Mutating a helical minibinder against asL2

The starting design is a 72-residue minibinder that rests its first and fourth helices against its target, the xenovulene A biosynthesis cluster protein asL2. All structures and binding outcomes described here come from computer prediction, and none has been measured.

Target sequence: MAAPSLESNWLVQIPNQSGSHVAQARKDSFAEHMSYNKTHIEAGRMVLAGPLVEALPQDGQPPVITGSIMVWKATAGEREMLDKWLSDNPFATSGVWDLTKMECTPFLCGVRKGL

Starting binder sequence: MTTRELMRQVAEFFNPEIKRRILEFLEGDVSNAEVVRELLEEFLKSSKSDDPLERMAYIRMLKLFKDLEEEQ

Predicted starting complex, target first:
């Protein structure tokens, strides 16, 4: 079997801050967060994104959102830029994300299908 | 920021026809239950959009509609 070209990626998981402010901050910054992410999605840098949840939702129940998960393409020298882009995100600047608890894990992506 | 202002911001991520209907709704009587029901049926199309931003906007807009209803 010929080795397929695997894509070098960063798996980024960022828990939300603890505190009663988070729900409102997330609500108020959501549109700005989506506009910011749109730039990275259209550039092909962010290739997967969504909320982390406490449990997968059941029939009509809203999920309890606990953070964010993303996959970013990796290129040489990019980790410093990724850190900057994450810290500039409206969820970071508005107090939704706890960047001190971020996990950034390299992996080689062999399969990624669209929704 | 008010719920209506948040709804205007989120409406930018919908296709043009649904965006127009949301903005028209916000200019009228937001407590009109028949108009709300009609608009929510249009939102079902956005839940299956090929545009991931529109799909995420759908989820947020449903919550904003609930918030707006509770404010009535």

Most of the interface lies along a helical stretch of the target. From binder helix 1, L6 meets target K27, Q9 meets A31, and F13 covers A31, M34 and S35. From helix 4, L53, M56 and R60 lie against target K38, M34 and F30, while D67 pairs with target K27 and R55 reaches L115 at the target's C terminus. Each trial mutates the best design so far, called the parent, and is compared with it.

What happens with M to F at position 56, where the binder's methionine rests against target M34? The mutation is predicted to be strongly deleterious, and the starting design remains the parent. No reliable binding pose emerges, so there are no new contacts to interpret. A rigid ring may not fit where a flexible methionine can bend into place.

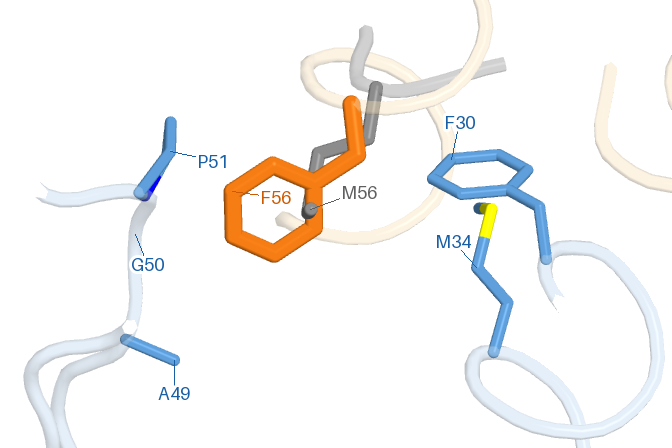
M to F at binder position 56, with the old side chain in gray, the new one in orange, and target F30, M34, A49, G50 and P51 in blue. Only one of the repeated predictions is pictured each time, with dashes for its possible hydrogen bonds; the description keeps to bonds found in a majority of the models.

Binder L53 touches target M34 and K38, so what comes of L to R at position 53? This is predicted to be highly deleterious and is dropped. The binder cannot be placed with confidence, plausibly because arginine brings a positive charge beside target K38 and gives M34 a less hydrophobic partner.

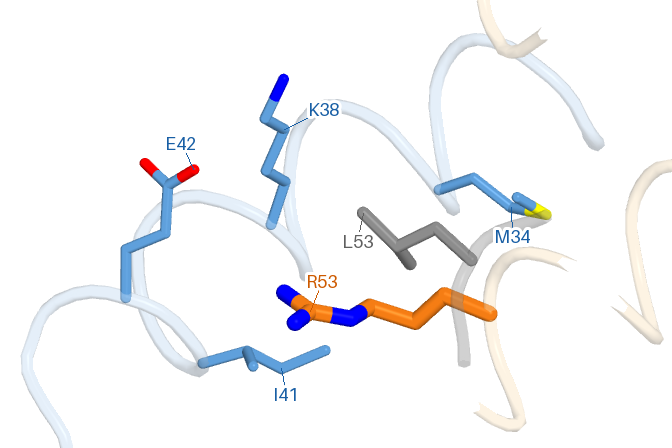
L to R at binder position 53, overlaid on the parent's pose near target M34, K38, I41 and E42.

How does the binder fare with L to Y at position 6 and V to N at position 10? Its L6 lies against target K27, and its V10 just grazes F30. Together the mutations are predicted to be strongly deleterious, and neither is kept. The pose becomes uncertain. Tyrosine may be too bulky, or asparagine too polar for a place beside a phenyl ring, but the two effects cannot be separated.

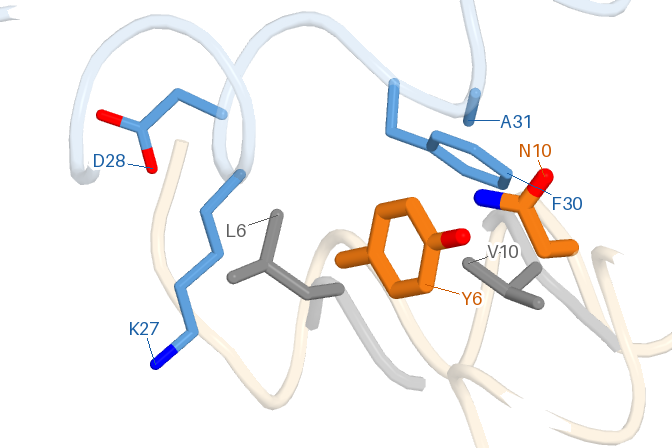
L to Y at binder position 6 and V to N at position 10, overlaid on the parent's pose near target K27, D28, F30 and A31.

What does R to Q at position 60 do? The binder's arginine leans on target F30 and sits close to target R26, another positive charge. The mutation is predicted to be strongly beneficial, and this design becomes the parent. Q60 keeps the F30 contact and forms a hydrogen bond with R26, while binder V10 settles against F30 and binder I59 against target P63. The likely reason is that a neutral amide replaces charge repulsion with a favorable polar contact, letting the surfaces fit more closely.

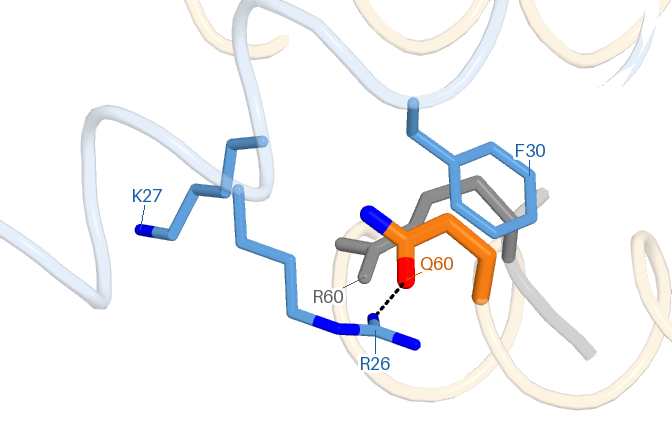
R to Q at binder position 60, beside target R26, K27 and F30.

What follows from F to L at position 13 together with Q to I at position 60? In the parent, F13 covers target A31 and M34, and Q60 engages target R26 and F30. The pair is predicted to be highly deleterious and is discarded. No dependable pose is found. Isoleucine cannot make the side-chain hydrogen bond, and leucine offers less surface than phenylalanine, so either or both could be responsible.

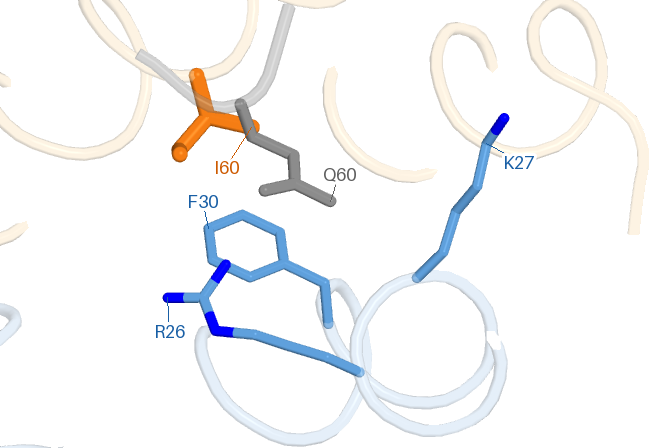
Q to I at binder position 60, beside target R26, K27 and F30.

Binder D67 forms a salt bridge with target K27, so what is the effect of D to L at position 67? It is predicted to be strongly deleterious, and aspartate stays. The binder's placement is no longer well defined. Leucine is roughly similar in shape but uncharged, which suggests that the charge pairing helps anchor this end of helix 4.

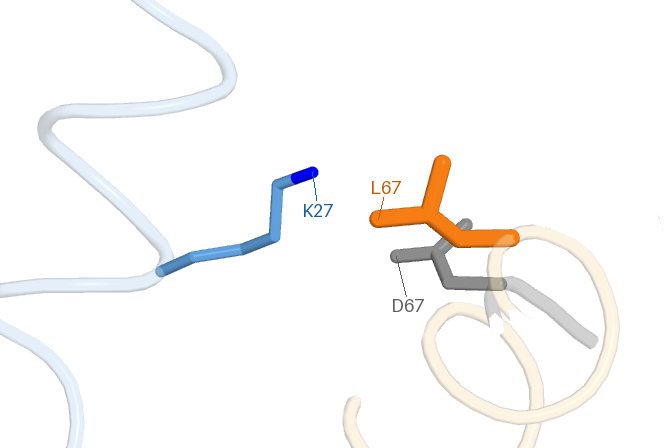
D to L at binder position 67, next to target K27.

How does M to V at position 56 turn out, given the methionine's contact with target M34? This mutation is predicted to be neutral, and the parent keeps M56. Valine touches both F30 and M34 on the target. Set beside the phenylalanine result on the starting design, this suggests that the site accepts a smaller aliphatic side chain more readily than a large ring.

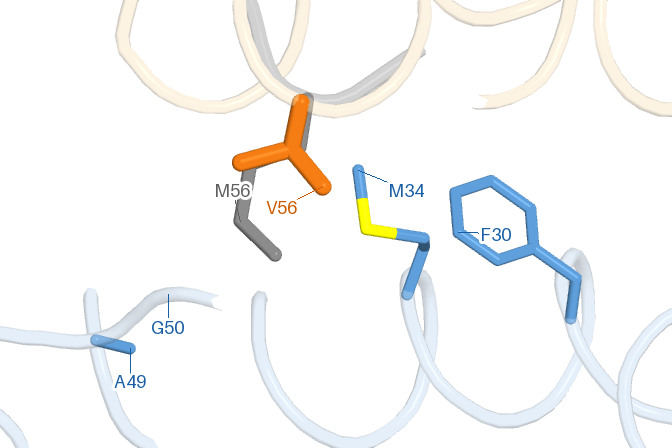
M to V at binder position 56, near target F30, M34, A49 and G50.

What about F to Y at position 13, which adds a hydroxyl to the ring lying over target A31 and M34? The change is predicted to be strongly deleterious and is not carried forward. There is no trustworthy pose to inspect. The hydroxyl may crowd the target helix or become buried without a hydrogen-bonding partner.

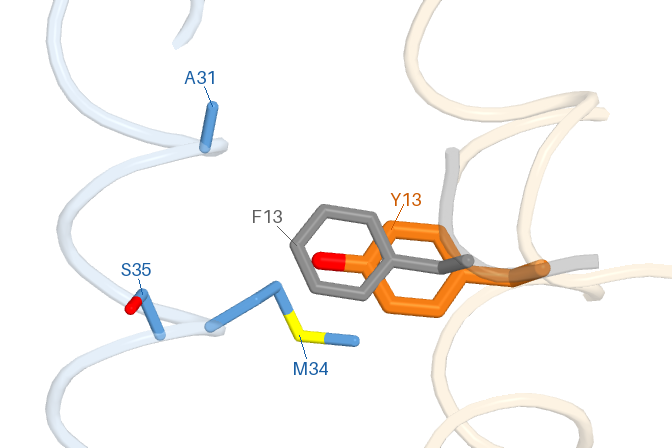
F to Y at binder position 13, near target A31, M34 and S35.

What happens when F to T at position 13 is combined with L to V at position 53? Both original residues touch target M34, with F13 also reaching A31 and L53 reaching K38. The combination is predicted to be highly deleterious, leaving the parent unchanged. The complex has no convincing arrangement. Both replacements are smaller and beta-branched, so they may cover M34 poorly and suit their helices less well.

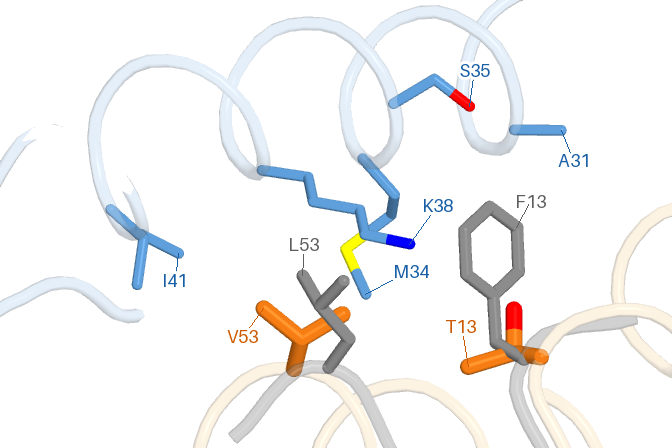
F to T at binder position 13 and L to V at position 53, overlaid on the parent's pose near target A31, M34, S35, K38 and I41.

What is the result of R to V at position 55? The binder's arginine lies against target L115 and donates a hydrogen bond to its backbone. The mutation is predicted to be deleterious, so R55 is retained. Valine makes no lasting contact with the target, probably because it is too short. Binder F13 picks up target S35 and binder L53 picks up I41, but binder I59 loses target P63, hinting at a shift that does not make up for the lost reach.

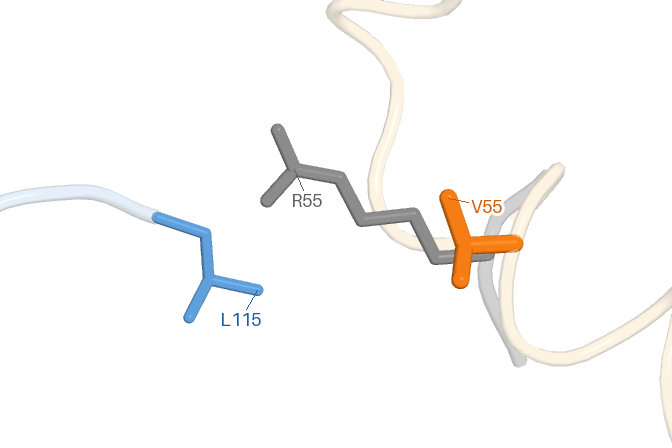
R to V at binder position 55, beside target L115.

Binder L40, in helix 3, has no consistent contact with the target, so what comes of L to I at position 40? The mutation is predicted to be beneficial and joins Q60 in the new parent. Isoleucine makes no consistent target contact either, so the contacts do not explain the gain. A change in the binder's own packing is one possibility.

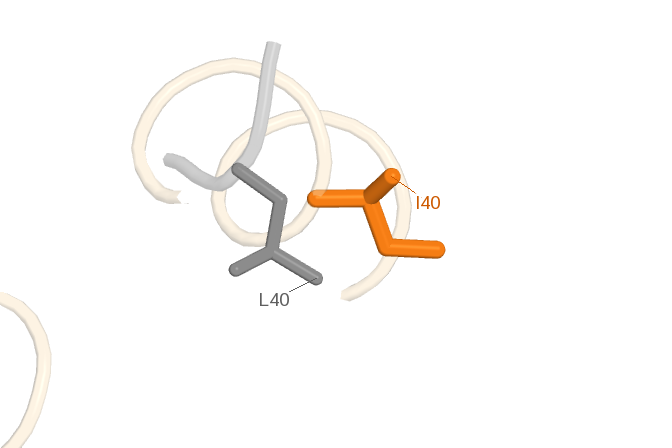
L to I at binder position 40, with the earlier binder overlaid on the variant's pose and no target residue near enough to draw.

How do A to D at position 57 and D to N at position 67 work out together? Binder A57 only brushes target F30 and M34, while D67 pairs with target K27. They are predicted to be strongly deleterious, and both are dropped. The binding pose is unresolved. One mutation puts a charge beside hydrophobic side chains and the other removes the charge from a salt bridge, and either could be costly.

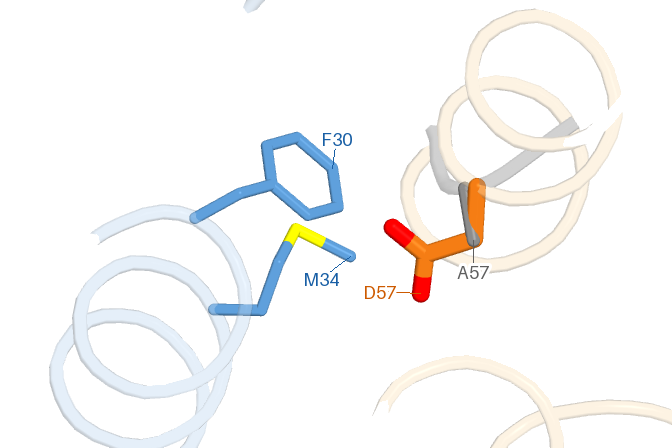
A to D at binder position 57, overlaid on the parent's pose near target F30 and M34.

What does Q to I at position 9 do, where the binder's glutamine rests on target A31? It is predicted to be highly deleterious, and Q9 stays. With no reliable pose, the cause is unclear. Isoleucine branches close to the backbone and may fit poorly where the helices meet, even though alanine is a nonpolar partner.

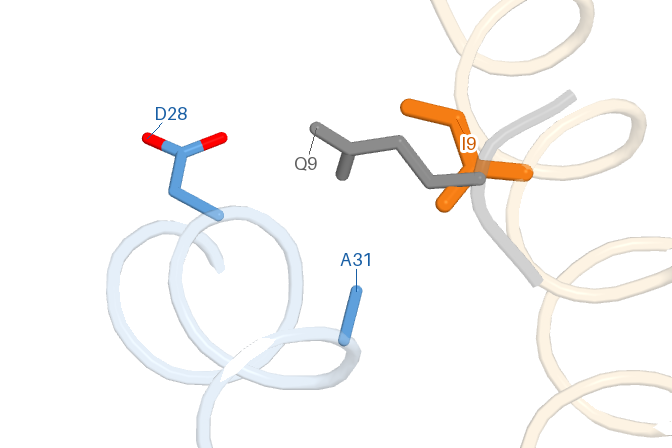
Q to I at binder position 9, near target D28 and A31.

What happens with Q to Y at position 60 and E to A at position 70? Binder Q60 hydrogen-bonds to target R26 and touches F30, whereas E70 has no regular partner on the target. The pair is predicted to be strongly deleterious and is set aside. The binder lacks a clear placement. Tyrosine is the likelier cause because it sits in the interface, though this trial alone cannot establish that.

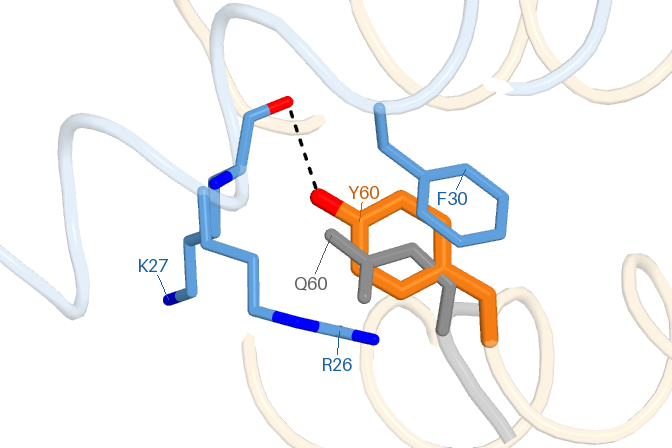
Q to Y at binder position 60, beside target R26, K27 and F30.

And what does Q to Y at position 60 do alone, replacing the same contacts with target R26 and F30? It too is predicted to be strongly deleterious, so the parent keeps Q60. Again no dependable pose appears, showing that tyrosine is enough to cause the loss without the mutation at position 70. Its ring is probably too large and rigid to take glutamine's place.

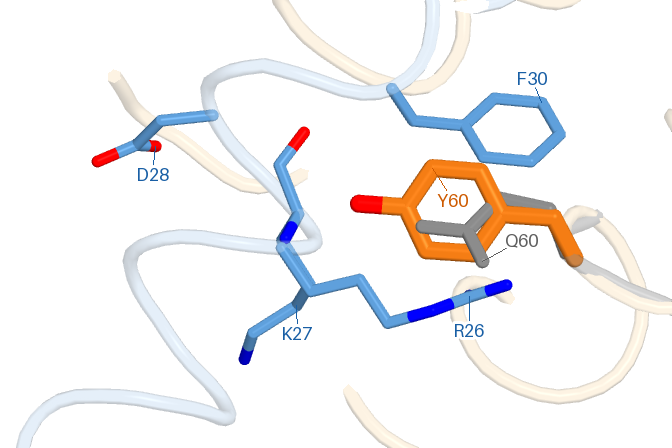
Q to Y at binder position 60, overlaid on the parent's pose near target R26, K27, D28 and F30.

What comes of R to G at position 55 with D to E at position 67? The parent's R55 touches target L115, and its D67 pairs with target K27. This combination is predicted to be highly deleterious and is not kept. E67 preserves the salt bridge and also lies against K27, but G55 loses touch with the target. That loss, along with glycine's tendency to loosen helices, may explain the result, although the longer acid could contribute.

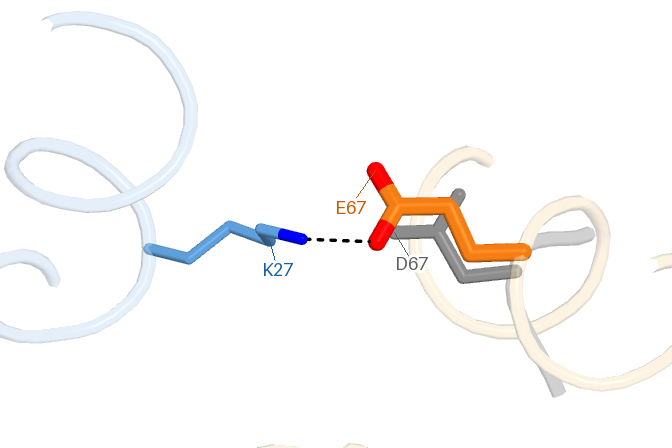
D to E at binder position 67, next to target K27.

How does the binder respond to Q to E at position 60 plus D to E at position 67? Its Q60 engages target R26 and F30, and its D67 engages target K27. The mutations are predicted to be deleterious, and the parent stands. E60 forms a salt bridge with R26 and still touches F30, while E67 keeps the bridge to K27. However, binder K63 now sits near the like charge of target R26, and binder L64 loses its contact with K27. These costs may outweigh the added salt bridge, though neither mutation can be singled out.

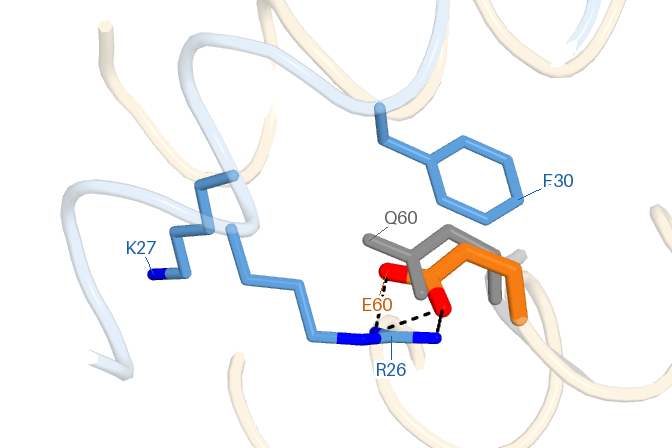
Q to E at binder position 60, beside target R26, K27 and F30.

What is the effect of F to I at position 13 with R to V at position 55? Binder F13 spans target A31 and M34, and R55 reaches target L115. The pair is predicted to be strongly deleterious and is discarded. I13 holds only M34, and V55 has no stable target contact. Binder K63 again approaches target R26, and binder L64 leaves K27. Valine alone cost less on an earlier parent, so losing the phenyl ring probably adds to the damage.

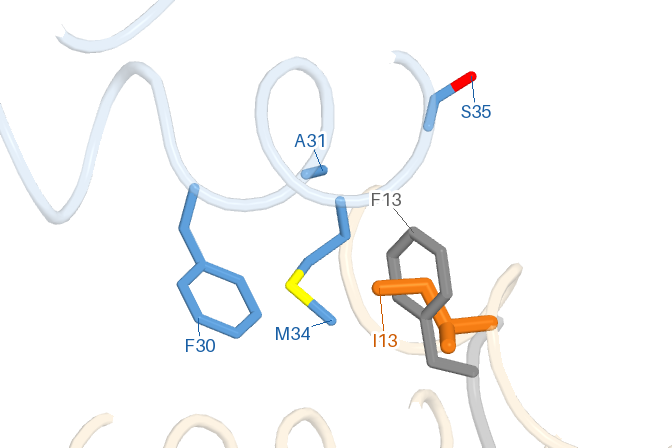
F to I at binder position 13, near target F30, A31, M34 and S35.

What follows from L to Q at position 6 and K to M at position 63? Binder L6 rests on target K27, while binder K63 only skims P62 and P63 in a target loop. The pair is predicted to be beneficial, and both mutations are carried forward. Q6 keeps the K27 contact and adds a hydrogen bond to target D28, and M63 nestles against target P62, P63 and I65. Binder M1 also comes to lie on D28, with backbone hydrogen bonds to target Q24 and D28. Glutamine plausibly suits the charged patch and methionine the nonpolar loop, but the credit cannot be divided.

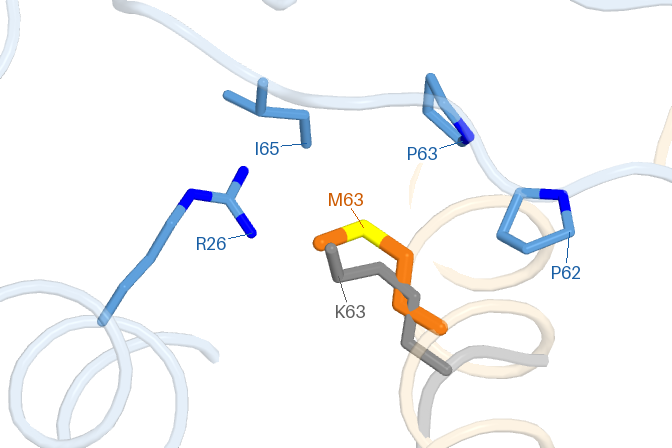
K to M at binder position 63, near target R26, P62, P63 and I65.

The best design overall carries L to Q at position 6, L to I at position 40, R to Q at position 60 and K to M at position 63. Together these mutations are predicted to be strongly beneficial relative to the start, and the interface is modelled with confidence.

Final binder sequence: MTTREQMRQVAEFFNPEIKRRILEFLEGDVSNAEVVRELIEEFLKSSKSDDPLERMAYIQMLMLFKDLEEEQ

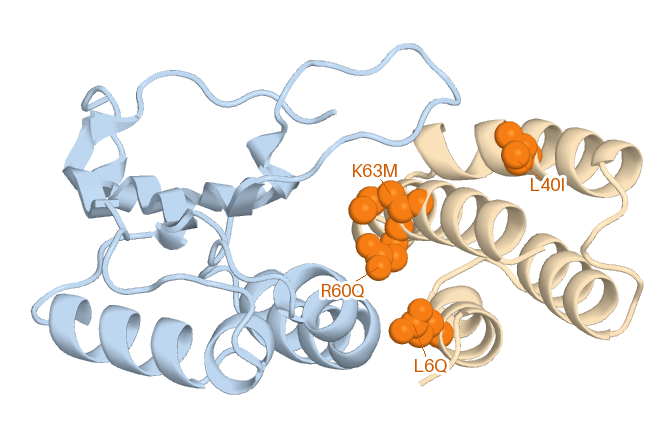
The whole final complex, with the target in pale blue, the binder in pale orange and the side chains that differ from the start as orange spheres.

The predictions favor a binder that covers target F30, A31 and M34 with closely fitted, mostly nonpolar side chains. On the binder, that means phenylalanine at 13, leucine at 53, and methionine or valine at 56, with Q9, V10 and A57 retained around them. Beside this patch they favor a neutral glutamine at 60 to hydrogen-bond with target R26, an aspartate at 67 to pair with target K27, and a long arginine at 55 to reach target L115. Glutamine at 6 facing target D28 and methionine at 63 facing the proline-containing loop are favored as a pair, and isoleucine at 40 helps for reasons the contacts do not reveal.

The predictions disfavor aromatic rings at binder positions 56 and 60, tyrosine at 13, isoleucine at 9, positive charge at 53 or 60, a short side chain at 55 and loss of the negative charge at 67. Smaller residues at 13 and an acid at 57 also fare poorly, though they appear only alongside other mutations. Even a new salt bridge need not improve predicted binding when neighboring contacts suffer.